# Changing a minibinder against Endonuclease III protein, one variant at a time

Target, Endonuclease III protein (possibly one domain of it): MTAKGTYTLLLTLREPTTITFGAAGERDLAAGGYAYTGSAFGTGGFARIDRHRKLASGGQDVRHWHVDYLLGHPETALTDVLKTVGEDVECPVARTIATEATPIDGIGASDCDCDTHLAYAPDVEDLRQIVERAHESAQAGD

Starting binder, a 71-residue minibinder: QNFYDEDFPSPIMREAYFLILQYAEEKTEDELFALIAEQMSPEEAEDFRDDFSHLYYRIVRRLERERRRQQ

Co-folded model of the target and the binder:
């Protein structure tokens, strides 16, 4: 049985960096913490997180998704992943995070009603707490 | 909102998008993946399977939402 659900990647960016997110264009990103929210309801479920880890460690050069350009950048480190098992709450989680952190417009949201799935905070531990609350709220309906 | 308005950085993702959109009502995910995988090595196909499955899920979810709105 393959576990499925919603996840948020916690990343750090060590240096201010300009990243081109393919057709979505350039973003000037500050050093600090980044949270990217996605879903894992494909056949492999949460194995999608392993795919992200492989890309972050330099194990793959192909970029298919907006997040891949950030995740695969040499100054980026994937530090944690937070999950909600069994529920597709990608947009509610992304929206909640965007209200407490700084949204990075137009990343990862091209096929849904959310504005963005990527958000920033200077301190990744503050961002972790925001992400934890967002997942808790989405589960409880709070 | 539109995938083919340059939202995909890779040509193979765009091709997969249109394949799923056109045939998802007739073919299973596995059948559609087999068609796209014909242009890949086995290693490339293995690496692409997760990306394809994620794309398939997103398209099917969007199509289901659009059907509900039309009711």
């Amino acid at each position: 049985m393959t576990a499925k659900g919603t996840y948020t990647l916690l990343l750090t960016l060590r240096e201010p960096t300009t990243i081109t997110f393919g057709a979505a264009g350039e973003r000037d990103l500050a050093a600090g913490g980044y949270a990217y929210t996605g879903s894992a309801f494909g056949t492999g479920g949460f194995a999608r997180i392993d795919r992200h880890r492989k890309l972050a460690s330099g194990g793959q050069d192909v970029r298919h998704w907006h997040v891949d350009y950030l995740l695969g950048h040499p100054e980026t480190a994937l530090t944690d992943v937070l999950k909600t098992v069994g529920e597709d709450v990608e947009c509610p989680v992304a929206r909640t995070i965007a209200t407490e952190a700084t949204p990075i417009d137009g990343i990862g949201a091209s096929d849904c009603d959310c504005d963005t799935h990527l958000a920033y905070a200077p301190d990744v531990e503050d961002l972790r707490q925001i992400v934890e609350r967002a997942h808790e709220s989405a589960q409880a309906g709070d | 909102q539109n995938f083919y308005d340059e939202d995909f950085p890779s040509p193979i993702m765009r091709e997969a998008y249109f394949l799923i959109l056109q045939y998802a009502e007739e073919k299973t995910e596995d059948e559609l993946f087999a068609l796209i995988a014909e242009q890949m090595s086995p290693e490339e196909a293995e690496d692409f399977r997760d990306d394809f499955s994620h794309l398939y899920y997103r398209i099917v979810r969007r199509l289901e939402r659009e059907r509900r709105r039309q009711q």

Every structure and every binding outcome described here was computed; none was measured at the bench, and whether any of these designs really binds is unknown.

In the starting model, the binder met the target through its N-terminal loop, the start of helix 1, one residue of helix 2 and most of helix 3. The target surface was mixed. Its R48, R51 and K54 gave a positively charged patch, faced by the binder's D47, D50 and D51. Its D88, E90, D111 and D113 were negative, and were met by the binder's R58, R61, R65 and R69. Between them lay the target's H64 and W65, touched by the binder's P9, M13, F48 and L55, and a loop at F41, G42 and T43, reached by the binder's E29, S53 and Y57.

Each variant below was built on the template, meaning the best design so far, and compared with it.

## 1. Y57R and R69Q

Both changes fell on binder helix 3. Y57 lay against the target's F41 and hydrogen-bonded to its D88, while R69 formed a salt bridge with the target's D113. The changes put a positive charge at 57 and removed one at 69.

The result was a predicted loss, and the template stayed as it was. The model gave no reliable placement, so no new contacts could be read. Losing the aromatic ring beside F41 may have contributed, though R69Q came with it.

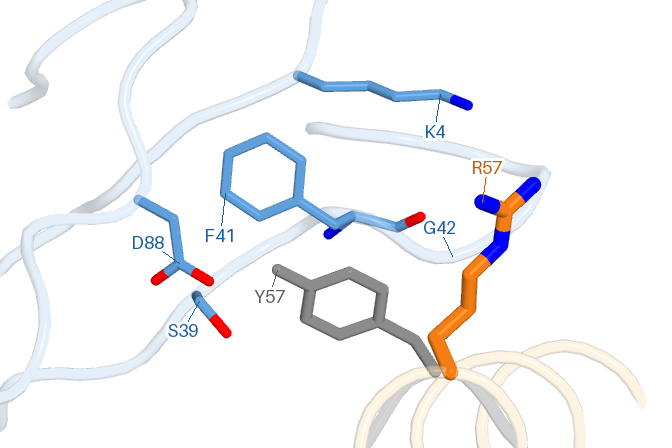
Close-up of Y57R, with target residues K4, S39, F41, G42 and D88. Here and below, any dashes link polar atoms that lie close in one sampled model; some don't hold up in repeat predictions, and the text doesn't count them.

## 2. S10V and D51T

S10, in the binder's N-terminal loop, hydrogen-bonded to the target's H64. D51, on helix 3, formed salt bridges with the target's R48 and R51 and also contacted H64 and W65. Both replacements were uncharged.

This too was a predicted loss, and the template was kept. V10 made only slight contact with the target's R63, H64 and Y69. T51 still hydrogen-bonded to H64 and W65, but its salt bridges were gone. Threonine carries no charge to pair with the two arginines, a likely part of the cost.

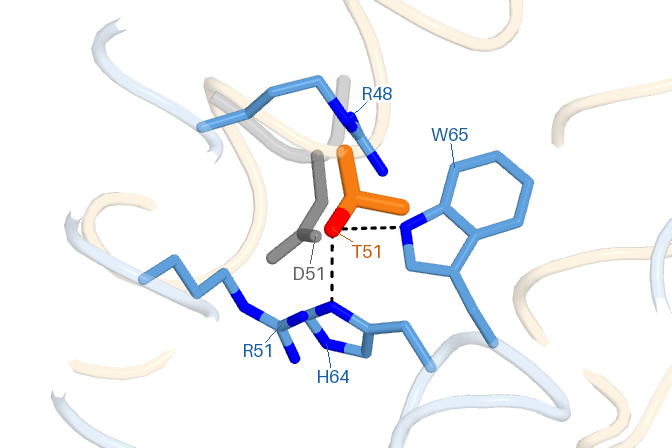
Close-up of D51T, with target residues R48, R51, H64 and W65.

## 3. F8Y and M13I

F8, in the N-terminal loop, made light contact with the target's H64 and W65. M13, on helix 1, lay against the same pair more firmly. One change added a hydroxyl to a ring; the other swapped one hydrophobic side chain for another.

No clear predicted change followed, so the template stood. Y8 now touched the target's H66, and I13 kept H64 and W65. Elsewhere, the binder's R61 and R69 lost their salt bridges with the target's E90 and D113. Both changes preserved the general character of the side chain, which may be why little moved.

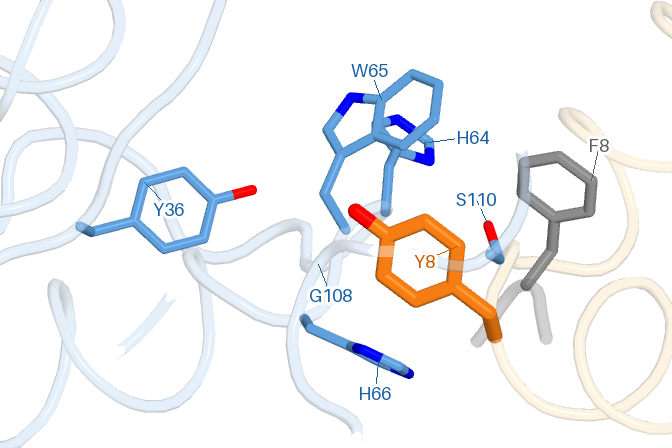
Close-up of F8Y, with target residues Y36, H64, W65, H66, G108 and S110.

## 4. D47Y and R58K

D47, on helix 3, formed a salt bridge with the target's K54. Further along, R58 paired with the target's E90 and D111. The first change gave up a charge for an aromatic ring; the second kept the charge.

The prediction showed no clear gain or loss, and the template was retained. Y47 exchanged K54 for contacts with the target's R51, Q60 and H64, including a hydrogen bond to R51. K58 held both salt bridges, as its retained positive charge would allow.

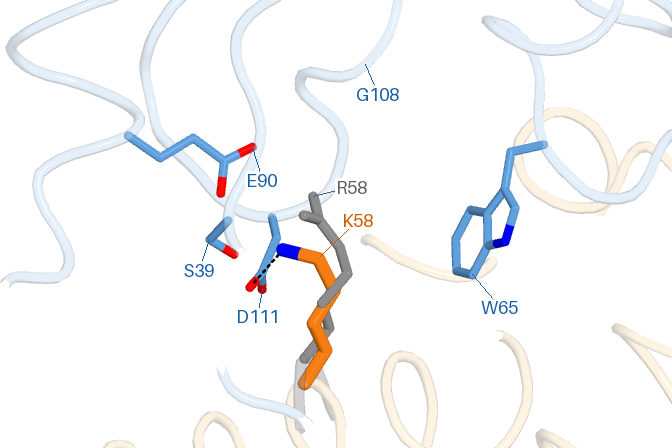
Close-up of R58K, with target residues S39, W65, E90, G108 and D111.

## 5. E29Y and R49L

E29, the helix 2 residue at the interface, hydrogen-bonded to the target's T43. R49, on helix 3, came only lightly near that same threonine. Both changes removed charge and added hydrophobic bulk.

A predicted loss came back, leaving the template unchanged. With no dependable placement, the contacts could not explain it. The larger tyrosine may have fitted poorly near T43, but R49L was not tested separately.

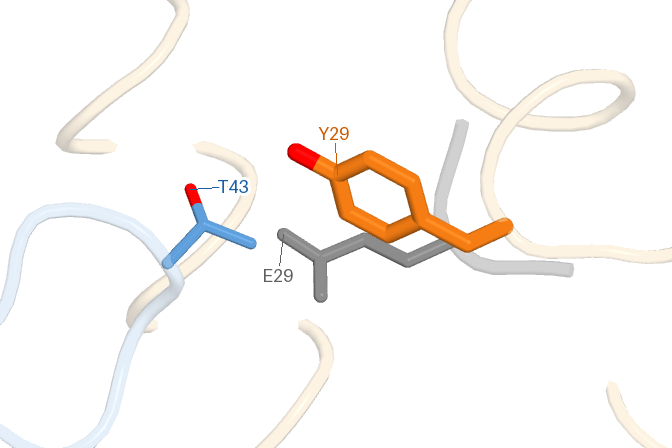
Close-up of E29Y, with target residue T43.

## 6. D51T and Y57P

This variant repeated D51T, at the residue paired with the target's R48 and R51, and added proline at 57, where the tyrosine met the target's F41 and D88. Both positions are in helix 3.

The predicted loss was large, and the template was not replaced. No trustworthy pose emerged. Proline is poorly tolerated inside helices, so Y57P may have disturbed helix 3 itself, on top of the charge lost at 51.

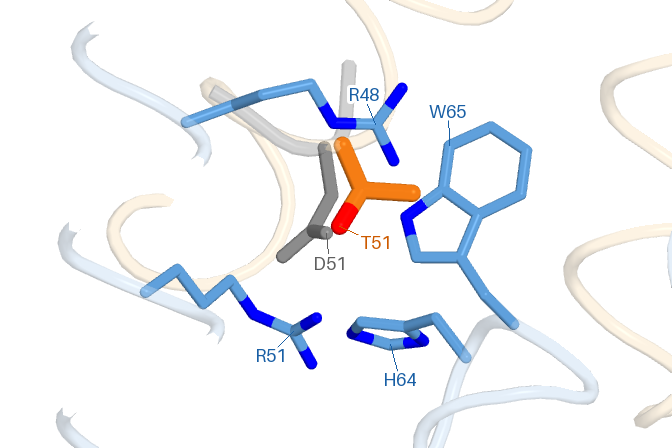
Close-up of D51T, with target residues R48, R51, H64 and W65.

## 7. S10I and P11R

S10 hydrogen-bonded to the target's H64; its neighbor P11, at the start of helix 1, had no steady contact with the target. The changes introduced a bulky hydrophobic group and a positive charge.

This gave a predicted loss, and the template held. I10 still lay against H64 but could not hydrogen-bond through its side chain, a plausible cost. R11 found no steady partner, and the binder's D51 picked up a hydrogen bond to H64.

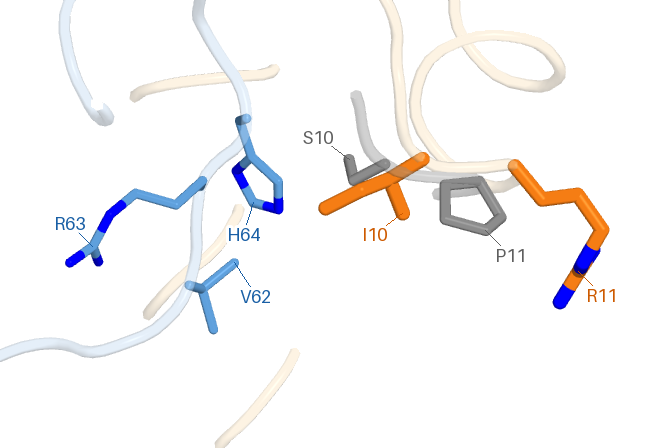
Close-up of S10I and P11R, with target residues V62, R63 and H64.

## 8. D7S and E29L

D7, in the N-terminal loop, lightly touched the target's A23, H66 and S110. E29 hydrogen-bonded to the target's T43. Both acids were replaced by uncharged residues.

The outcome was a predicted loss, with the template kept. The whole binder shifted in the model. S7 and L29 made only slight contacts, and the binder's Y57 lost its hydrogen bond to the target's D88. Leucine cannot replace glutamate's hydrogen bond to T43, but the shift makes any single cause uncertain.

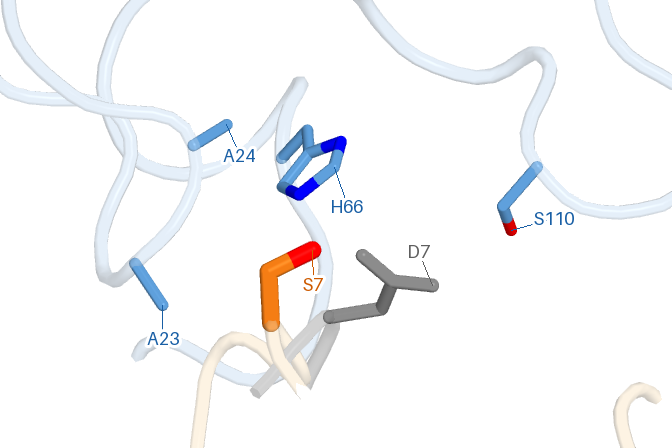
Close-up of D7S, with target residues A23, A24, H66 and S110.

## 9. E6D and D50Q

E6, in the N-terminal loop, had no steady contact with the target. D50, on helix 3, formed a salt bridge with the target's R48. One change shortened an acid, and the other replaced an acid with a neutral polar residue.

There was no clear predicted change; the template stayed. Q50 hydrogen-bonded to R48 and also touched the target's R51, while D6 lightly met H66 and S110. The binder's S53 lost its hydrogen bonds to the target's T43. Glutamine's polarity may have partly made up for the missing charge.

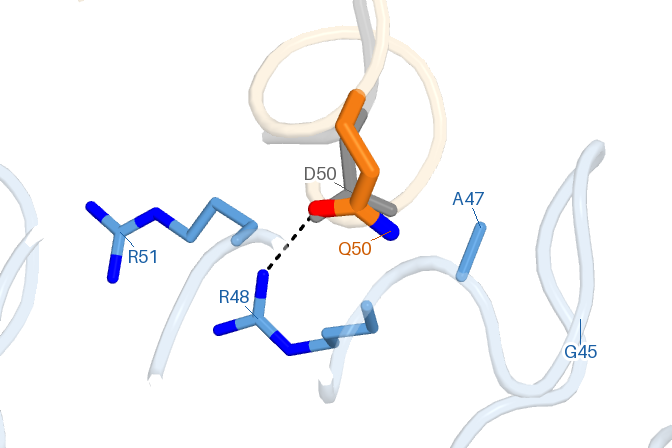
Close-up of D50Q, with target residues G45, A47, R48 and R51.

## 10. D51W and R69Y

Both changes put large aromatics on helix 3. D51 paired with the target's R48 and R51, and R69 with the target's D113.

A large predicted loss resulted, and the template remained. The model did not settle on a believable pose. Tryptophan is far bulkier than aspartate and has no negative charge for the arginines, so D51W is a reasonable suspect, though not an isolated one.

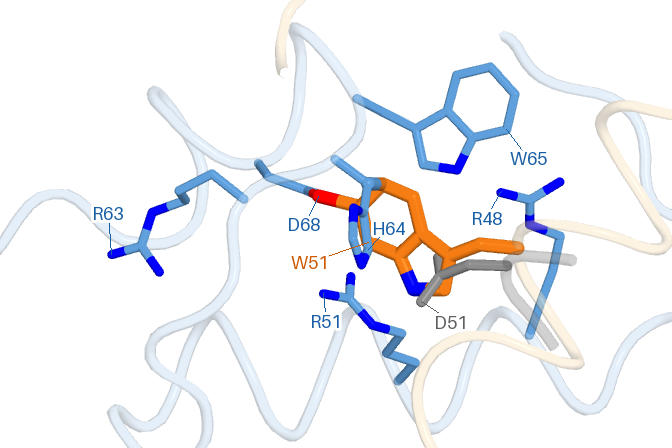
Close-up of D51W, with target residues R48, R51, R63, H64, W65 and D68.

## 11. D7E and Y57W

D7 lightly touched the target's A23, H66 and S110; Y57 met its F41 and D88. Here the acid grew longer while keeping its charge, and one aromatic replaced another.

Predicted binding was about level, so the template was carried on. E7 settled against S110. W57 moved to the target's G42 and hydrogen-bonded to T43, while the binder's R61 took up contact with F41. Keeping an aromatic at 57 may have limited the cost of the rearrangement.

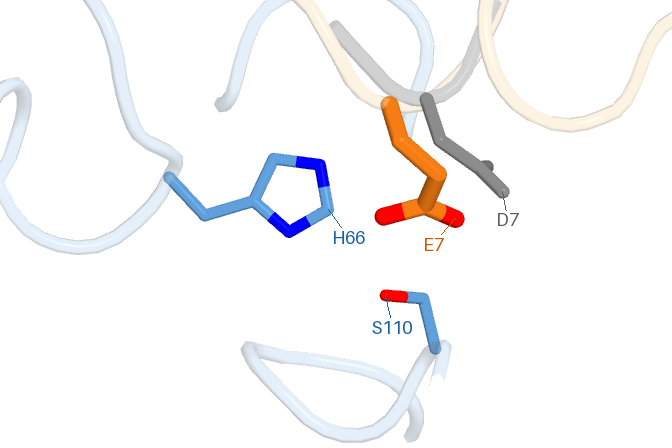
Close-up of D7E, with target residues H66 and S110.

## 12. E6D and Y57K

E6 had no steady contact with the target, and its change kept the negative charge. Y57, against the target's F41 and D88, became a flexible, positively charged lysine.

The variant suffered a large predicted loss, and the template was unchanged. No reliable contacts could be read. Lysine might have paired with D88, but it has no aromatic ring to offer F41, which may matter more.

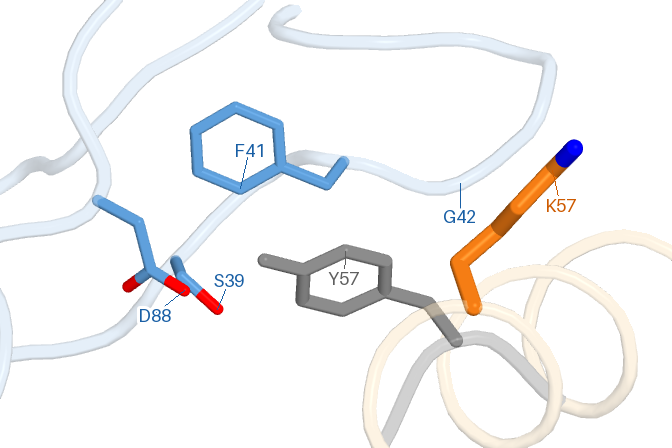
Close-up of Y57K, with target residues S39, F41, G42 and D88.

## 13. E29Y and F48T

E29 hydrogen-bonded to the target's T43. F48, on helix 3, lay against the target's H64. The changes added a ring at one position and removed one at the other.

Again the predicted loss was large, and the template stayed. The modelled placement was unreliable. Threonine is much smaller than phenylalanine and probably left the contact with H64 poorly filled, though E29Y may have added to the damage.

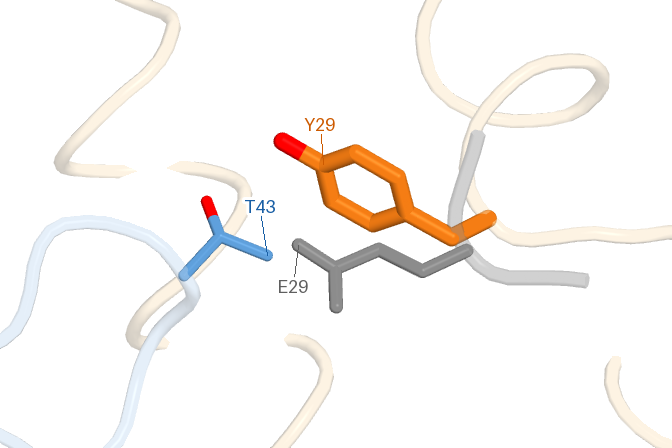
Close-up of E29Y, with target residue T43.

## 14. P11L and Y57W

P11 had no steady contact with the target, while Y57 met its F41 and D88. This variant paired a hydrophobic swap at 11 with tryptophan at 57.

The prediction barely separated it from the template, which was kept. L11 still made no steady contact. W57 lay against the target's F41 and G42, without the hydrogen bond to D88. A large aromatic seems able to serve here even when that bond is missing.

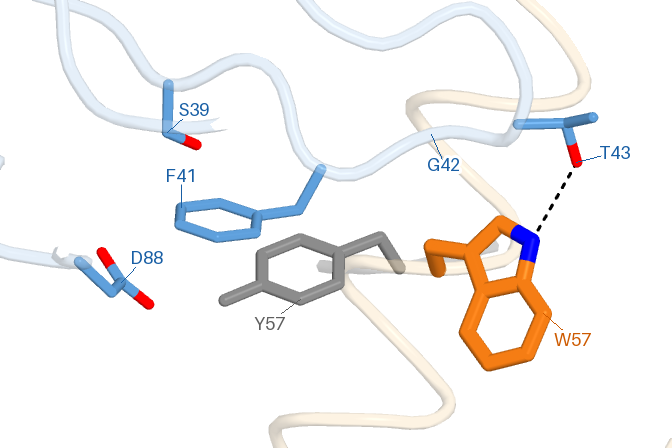
Close-up of Y57W, with target residues S39, F41, G42, T43 and D88.

## 15. F48N and Y57K

Both changes removed aromatic rings from helix 3: F48, against the target's H64, and Y57, against its F41 and D88.

This was a large predicted loss, and the template did not change. No dependable pose was found. The polar replacements probably gave up hydrophobic contact at both places, but their separate shares are unknown.

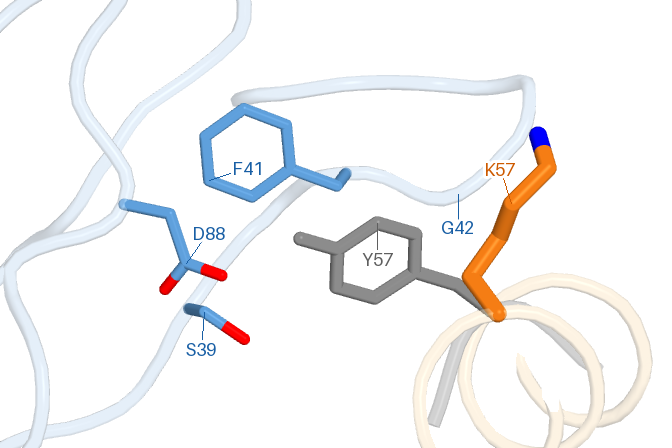
Close-up of Y57K, with target residues S39, F41, G42 and D88.

## 16. Y4F and S53N

Y4, in the N-terminal loop, had no steady contact with the target. S53, on helix 3, touched the target's G42 and hydrogen-bonded to T43. The changes removed a hydroxyl from a ring and lengthened a polar side chain.

This variant brought a predicted gain and became the new template, carrying F4 and N53. F4 now lay against the target's W65. N53 lost the hydrogen bonds but rested against T43, and the binder's Y57 added contact with G42. The more hydrophobic ring at 4 may have helped against W65, but the two changes were not separated.

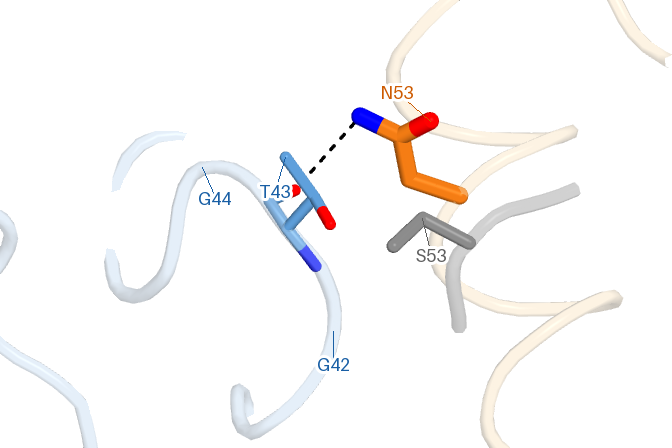
Close-up of S53N, with target residues G42, T43 and G44.

## 17. P9S and D50L

In the new template, P9 lay against the target's H64 and Y69. D50 formed a salt bridge with the target's R48 and also touched R51. The loop position became small and polar, and the helix 3 position hydrophobic.

Another predicted gain followed, and S9 and L50 joined the template. S9 hydrogen-bonded to the target's A23, H64 and H66. L50 touched A47 and R51, and the binder's D7 gained hydrogen bonds to H66 and G108. Leucine's hydrophobic contact with A47 may have offset the lost charge, though S9 could equally account for the gain.

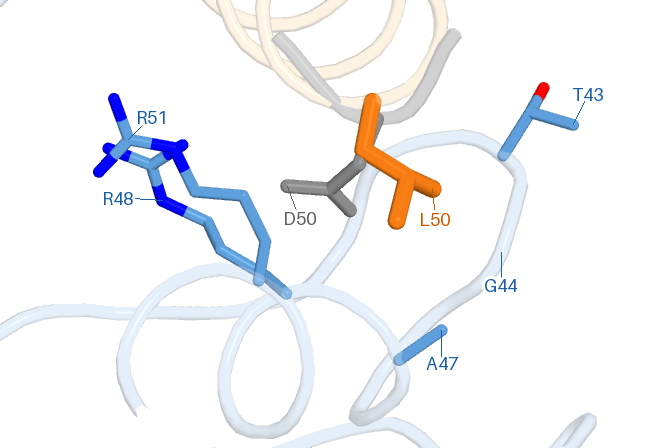
Close-up of D50L, with target residues T43, G44, A47, R48 and R51.

## 18. E6Q and F48P

E6 lightly touched the target's H66 and S110, and F48 lay against its H64. The first change removed a charge; the second put proline in helix 3.

The predicted loss was large, so the template from variant 17 stood. No reliable pose was obtained. Proline both removes the aromatic ring and tends to disrupt a helix, either of which could explain the result.

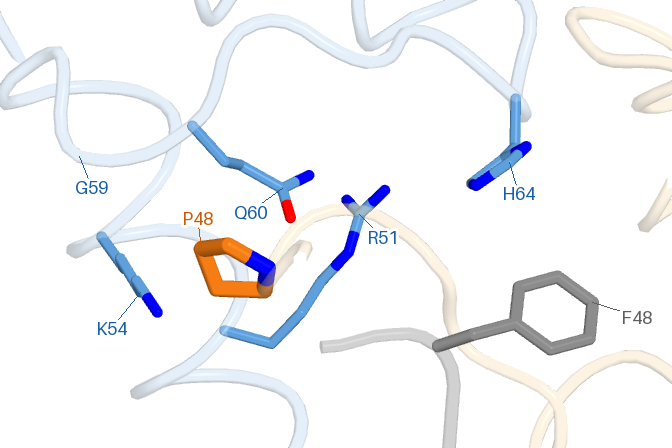
Close-up of F48P, laid onto the earlier design's pose, with target residues R51, K54, G59, Q60 and H64.

## The resulting design

The best design was variant 17, which differs from the start by Y4F, P9S, D50L and S53N. Together these gave a large predicted gain over the starting binder.

Final binder: QNFFDEDFSSPIMREAYFLILQYAEEKTEDELFALIAEQMSPEEAEDFRLDFNHLYYRIVRRLERERRRQQ

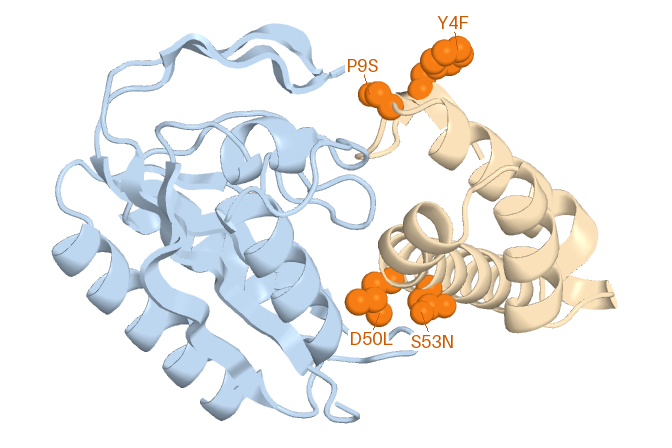
The whole final complex, with the target in pale blue, the binder in pale orange and the side chains that differ from the start as orange spheres.

## What this target wants from a binder

The predictions favor a helix 3 that is aromatic at 48 and 57. Every replacement of F48, which meets the target's H64, came with a large predicted loss. At 57, beside the target's F41 and G42, tryptophan was tolerated, while arginine, lysine and proline accompanied losses. All of these were paired changes, so the pattern is suggestive rather than proven.

They also favor a negative charge at 51, facing the target's R48 and R51; threonine and tryptophan there both came with losses. Position 50 was freer: glutamine was roughly neutral, and leucine was part of a gain. At 29, keeping glutamate near the target's T43 looks safer than tyrosine or leucine.

In the N-terminal loop, the predictions favor small polar residues at 9 and 10, near the target's H64, and an acid at 7, near its H66 and the G108 to S110 stretch. Valine and isoleucine at 10 accompanied losses. F4 arrived with a gain, but its contact with W65 is not among the main ones in the final model, so its role remains unclear.

The arginines that face the target's acids deserve less certainty. R58 tolerated lysine, which keeps the charge. The salt bridge from R69 to the target's D113 disappeared even in a variant that gained, so it seems dispensable. What the predictions most advise against is proline within helix 3, loss of the aromatics at 48 and 57, and loss of the acid at 51.